Interviewer: The target is a DUF669 domain-containing protein: MADMNTTTDRALGWDDEFTNISQDFVLLPEGEYYFEVTGMERARFEGSAKLPPCSMAKLTLKIFGGALGDTTVTHRLYLHTKTQGLLGAFFESIGQCKKGDTFRPRWNEVVGSKGRCKLGVHDYVKKSGDPGQSNEVNRFLPPLEEKAAPSQGWTQGEF

The starting minibinder is: SYYFDTLIRILNAGEPGQFQRAYEVLEEVEDEELKIQLIIRFEEVAQREGIDYSEFLDILENN

Designer: All structures and outcomes here are computed predictions that only experiments could confirm.

Interviewer: What does swapping binder Gln37 to Val, in helix 3, do?

Designer: The modelled interface improves greatly. Gln37 rests against target Leu86, whereas valine meets Tyr78. A compact nonpolar side chain probably suits that aromatic neighbor. Val37 enters the working design.

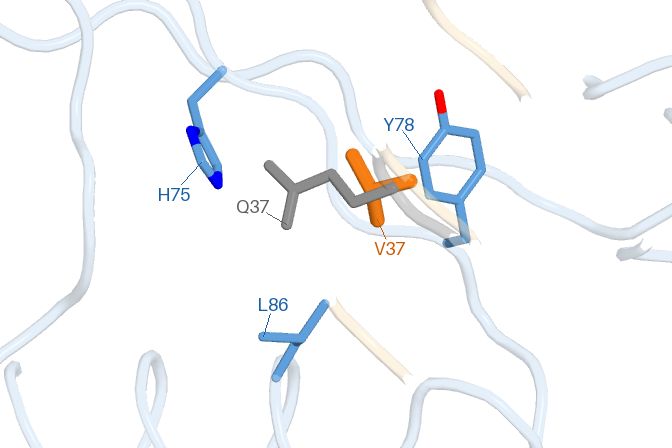
Binder Gln37 to Val near target Tyr78 and Leu86, with the old side chain gray, the new one orange and target residues blue. These views use one predicted model apiece and draw its polar contacts as dashes; a bond that most other predictions lack is treated as absent in the text.

Interviewer: And Glu43 to Tyr, further along that helix?

Designer: It ranks far worse. Glu43 touches target Ser48 and hydrogen-bonds to the Ala49 backbone. Tyrosine may be too bulky for this loop, but the variant has no reliable placement to inspect.

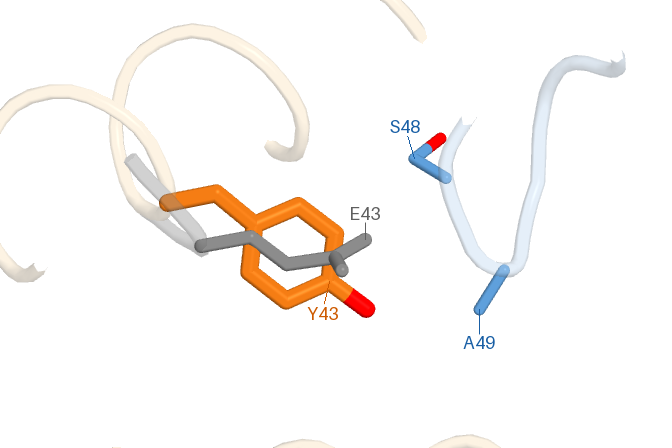
Binder Glu43 to Tyr beside target Ser48 and Ala49.

Interviewer: What about binder Asp5 to Lys in helix 1, with Glu33 to Ala and Ile40 to Met in helix 3?

Designer: The calculation strongly disfavors them. Asp5 and Glu33 normally hydrogen-bond to target backbone, while Ile40 sits among target Phe45, Leu51 and Tyr78. No dependable binding arrangement emerges, and no single swap can be blamed.

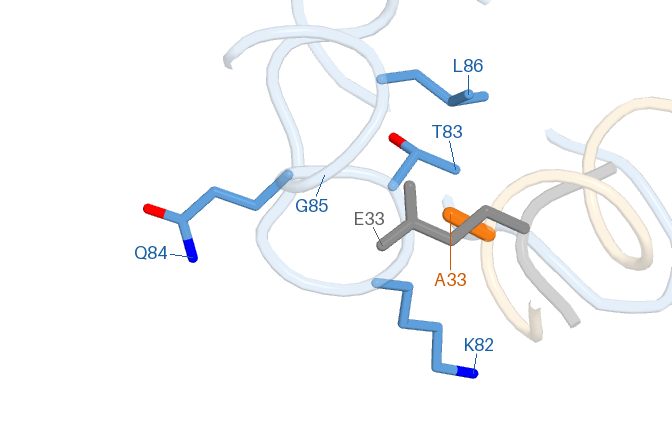
Binder Glu33 to Ala beside target Lys82 through Leu86.

Interviewer: Ser1 to Trp, at the binder's N-terminus?

Designer: It underperforms badly in silico. The residue's backbone hydrogen bond moves from target Glu136 to His122, and tryptophan leans on Asn138. The large ring may displace the terminus.

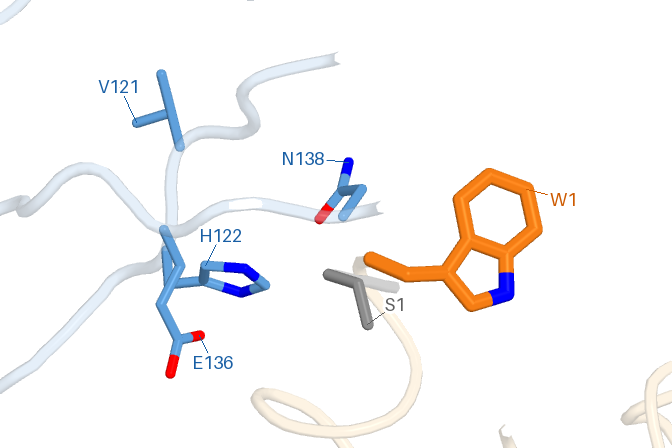
Binder Ser1 to Trp near target His122, Glu136 and Asn138.

Interviewer: How does binder Asp5 to Asn fare?

Designer: It ranks better and is kept. Asparagine preserves the hydrogen bond to target Asp123's backbone without placing a negative charge beside that acid, which likely relieves repulsion. Binder Ser1 also gains hydrogen bonds to target Val121 and Asn138, though its backbone releases Glu136.

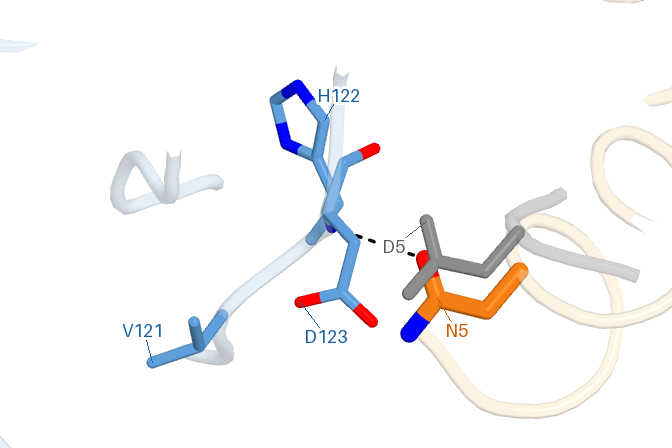
Binder Asp5 to Asn beside target Val121, His122 and Asp123.

Interviewer: This round combines binder Phe4 to Arg, Glu33 to Lys and Glu43 to Asp.

Designer: That is computed to be very unfavorable, with no trustworthy docking. Phe4 had lain against target His122, and both glutamates had hydrogen-bonded to target backbone. Disturbing any of these could be responsible.

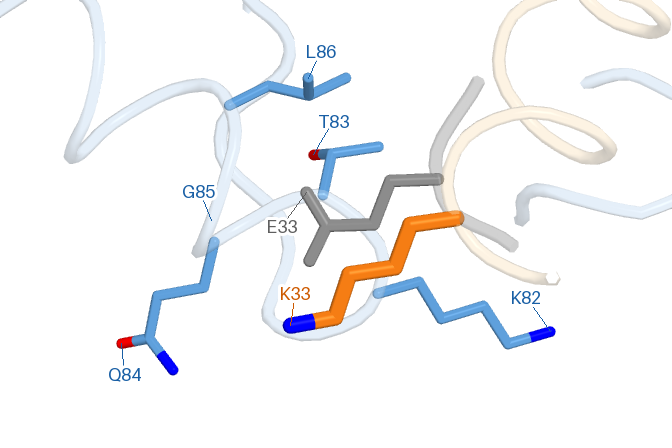
Binder Glu33 to Lys beside target Lys82 through Leu86.

Interviewer: Binder Ser1 to Asp, Ile36 to Tyr and, in helix 4, Leu60 to Tyr?

Designer: The modelled interface deteriorates sharply. Asp1 approaches the like-charged target Glu30, Tyr36 trades target Leu51 for Lys50, and Tyr60 adds contact with target Ala49. Repulsion and poorer nonpolar packing are plausible causes, but cannot be separated.

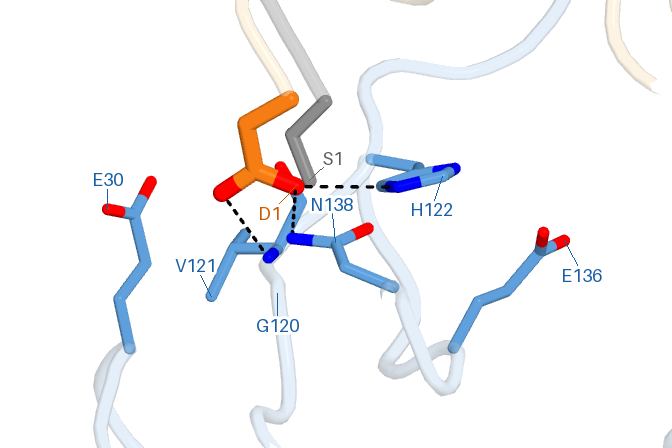
Binder Ser1 to Asp near target Glu30, His122 and Asn138.

Interviewer: What about binder Asn5 to Val?

Designer: It ranks much worse. Valine still touches target His122, but its side chain cannot hydrogen-bond to the Asp123 backbone, and binder Ser1 loses hydrogen bonds too. This position seems to need a polar group.

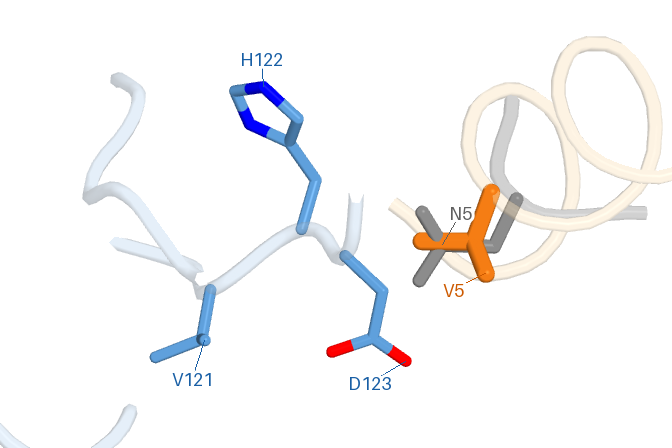
Binder Asn5 to Val beside target His122 and Asp123.

Interviewer: And Ile36 to Ser, Ile40 to Ala and Glu43 to Ile, all in binder helix 3?

Designer: They are heavily disfavored by the calculation, which cannot place the binder with confidence. Both isoleucines had covered target Leu51, so shrinking them probably strips away nonpolar packing, though losing Glu43's hydrogen bond may also matter.

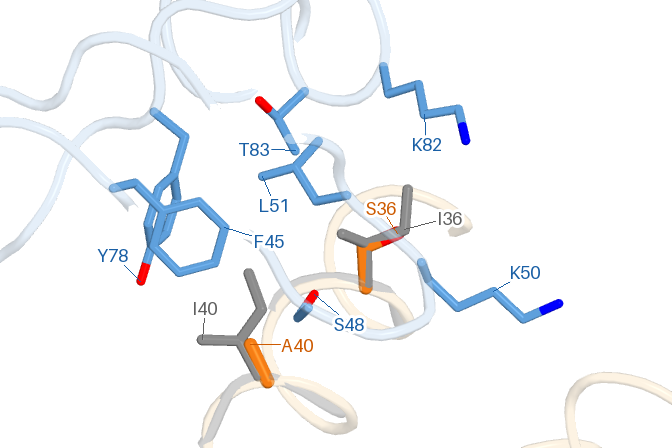
Binder Ile40 to Ala and Ile36 to Ser, overlaid on the earlier pose, near target Phe45, Leu51 and Tyr78.

Interviewer: What does binder Glu33 to Gln do?

Designer: It underperforms in silico. Glutamine keeps the hydrogen bonds to the backbone of target Gly85 and Leu86, but packing against Gly85 goes, and binder Val37 leaves target Tyr78. A negative charge may better suit the backbone amides near the start of this target helix.

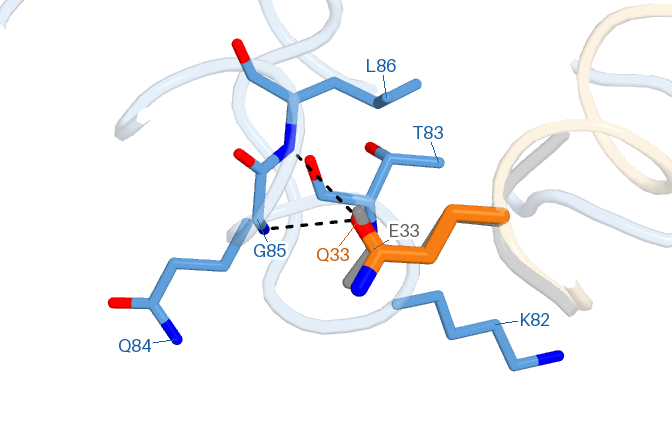
Binder Glu33 to Gln beside target Gly85 and Leu86.

Interviewer: And Glu33 to Thr?

Designer: That ranks far worse than the working design. Threonine hydrogen-bonds to the backbone of target Lys82 instead of Gly85 and Leu86, apparently lacking glutamate's reach. Binder Ile36 and Val37 also lose packing.

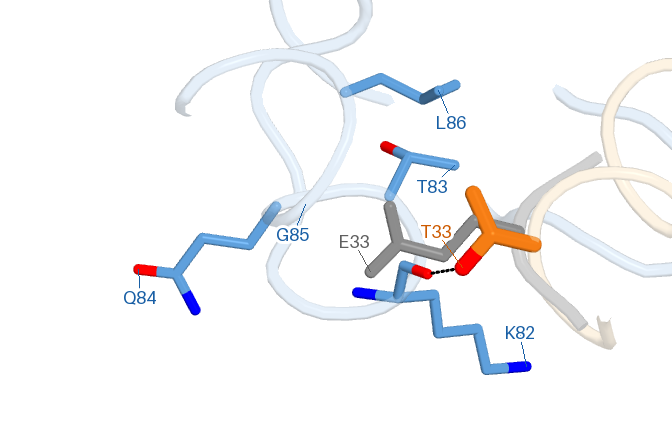
Binder Glu33 to Thr near target Lys82, Thr83 and Leu86.

Interviewer: How about binder Glu33 to Asp, Ile40 to Val and Arg41 to Asp?

Designer: The modelled interface deteriorates greatly. Asp33 misses the hydrogen bond to target Leu86, Val40 no longer reaches target Tyr78, and Arg41's salt bridge with target Glu136 disappears. Every side chain is shorter, but each one's share of the cost is unknown.

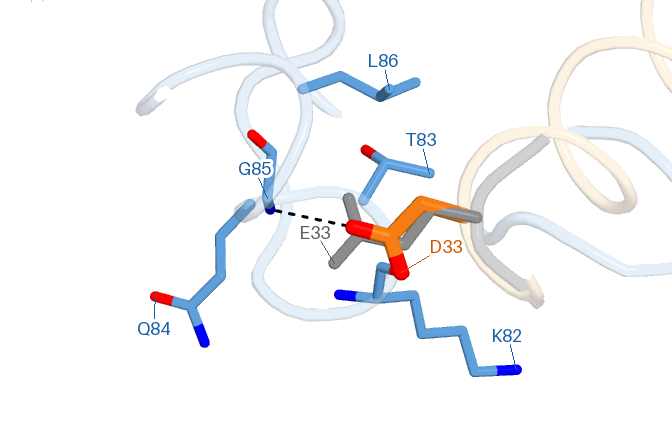
Binder Glu33 to Asp near target Thr83, Gly85 and Leu86.

Interviewer: Glu44 to Trp, in binder helix 3?

Designer: The ranking is essentially unchanged, and Glu44 stays. Its salt bridge with target Arg76 is lost in the variant, and tryptophan finds no lasting partner, suggesting that this bridge contributes little.

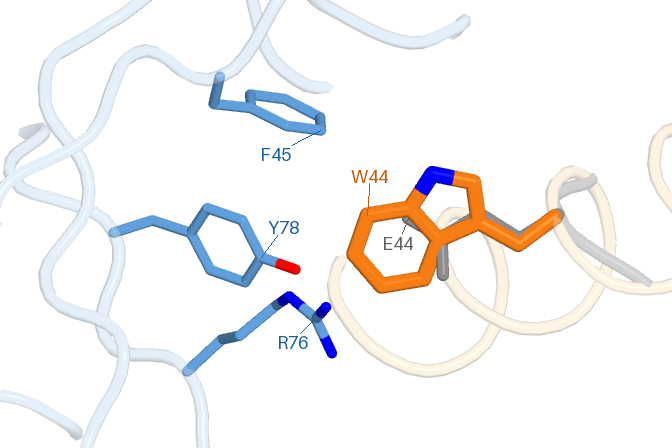
Binder Glu44 to Trp near target Phe45, Arg76 and Tyr78.

Interviewer: What happens with binder Ile36 to Thr?

Designer: It is computed to be highly unfavorable. Isoleucine spans target Leu51, Lys82 and Thr83, while threonine touches only Lys50 and Leu51. The smaller, more polar residue seems unable to bridge the two target loops.

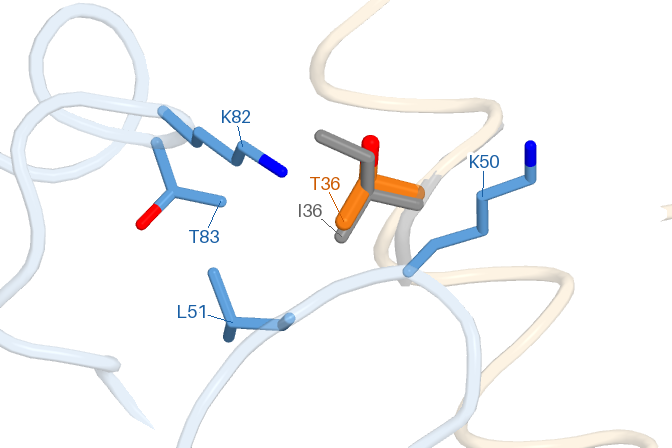
Binder Ile36 to Thr among target Lys50, Leu51, Lys82 and Thr83.

Interviewer: This round has binder Asn12 to Arg in helix 1, plus Phe42 to Tyr and Val45 to Ala in helix 3.

Designer: The combination outperforms the working design in silico, so all three carry forward. Asn12 only grazes target Val125, whereas the longer arginine lies against it. Positions 42 and 45 have no persistent target contact before or after, but could affect the binder's fold, so arginine cannot take sole credit.

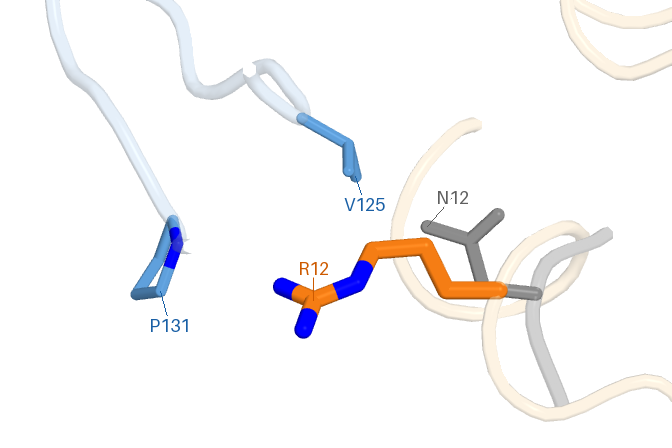
Binder Asn12 to Arg near target Val125 and Pro131.

Interviewer: Binder Asn5 to Glu, Glu33 to Met and Leu60 to Val?

Designer: Together they rank far worse. Glu5 returns a negative charge beside target Asp123, and Met33 lacks glutamate's hydrogen bonds to target backbone. Those changes probably outweigh Val60's closer contact with target Ala49 and Lys50.

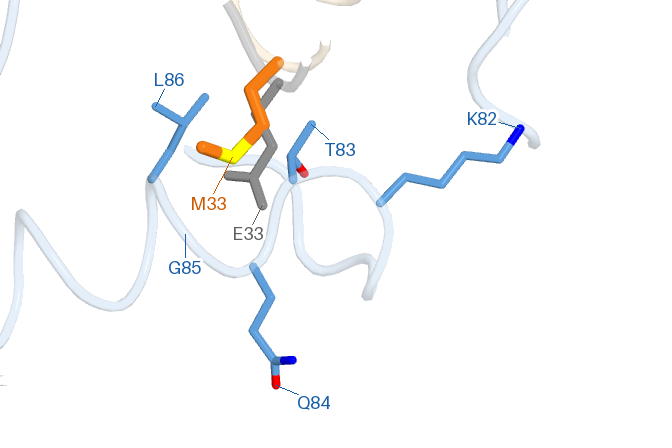
Binder Glu33 to Met near target Thr83, Gly85 and Leu86.

Interviewer: What about binder Ile40 to Gln?

Designer: The calculation disfavors it strongly. Glutamine hydrogen-bonds to target Tyr78 but abandons Leu51, and binder Ile36 and Val37 lose contacts. The polar bond appears a poor substitute for filling this hydrophobic patch.

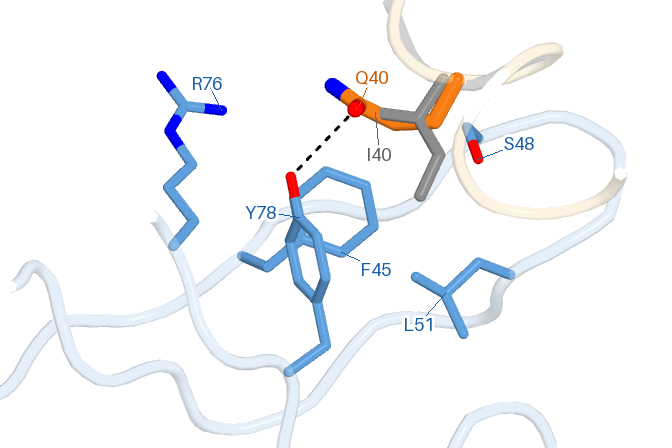
Binder Ile40 to Gln among target Phe45, Leu51 and Tyr78.

Interviewer: And binder Asn5 to Arg?

Designer: The modelled interface deteriorates. Arginine forms a salt bridge with target Glu30 but gives up asparagine's hydrogen bonds to the backbone of target Val121 and Asp123, which seem to be worth more.

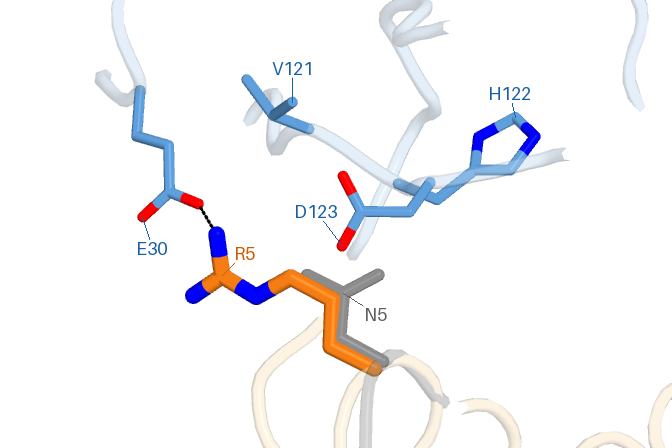
Binder Asn5 to Arg near target Glu30, Val121 and Asp123.

Interviewer: Which design comes out best overall?

Designer: The one carrying Asp5 to Asn, Asn12 to Arg, Gln37 to Val, Phe42 to Tyr and Val45 to Ala. It ranks far better than the start, with a confidently predicted interface: SYYFNTLIRILRAGEPGQFQRAYEVLEEVEDEELKIVLIIRYEEAAQREGIDYSEFLDILENN

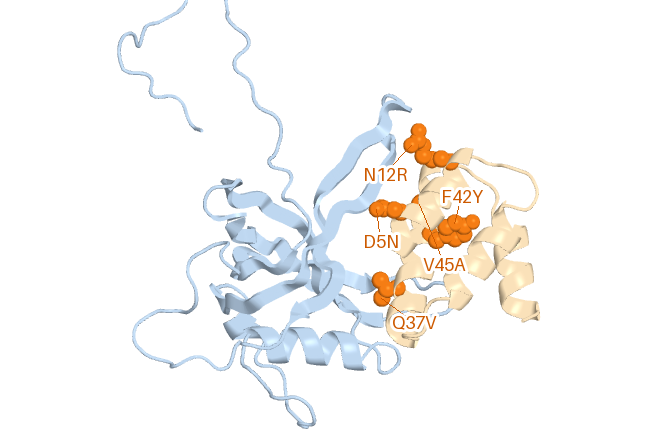
The final complex, with the target pale blue, the binder pale orange and side chains that differ from the start as orange spheres.

Interviewer: So what does this target want from a binder?

Designer: The predictions favor a nonpolar center on binder helix 3, with Ile36, Val37 and Ile40 covering target Phe45, Leu51 and Tyr78. Around it, they favor hydrogen bonds to target backbone: a long, acidic Glu33 reaching target Gly85 and Leu86, a neutral, polar Asn5 at target Val121 and Asp123, and probably Glu43 at target Ala49.

A small, polar Ser1 suits the binder's terminus, and Arg12, Tyr42 and Ala45 are favored as a group. Binder Phe4 and Arg41 meet target His122 and Glu136 respectively, though neither is varied alone, while position 44 looks tolerant.

The calculations argue against polar residues in the nonpolar center, bulky rings at binder positions 1 and 43, shortening or neutralizing Glu33, and putting an acid beside target Asp123.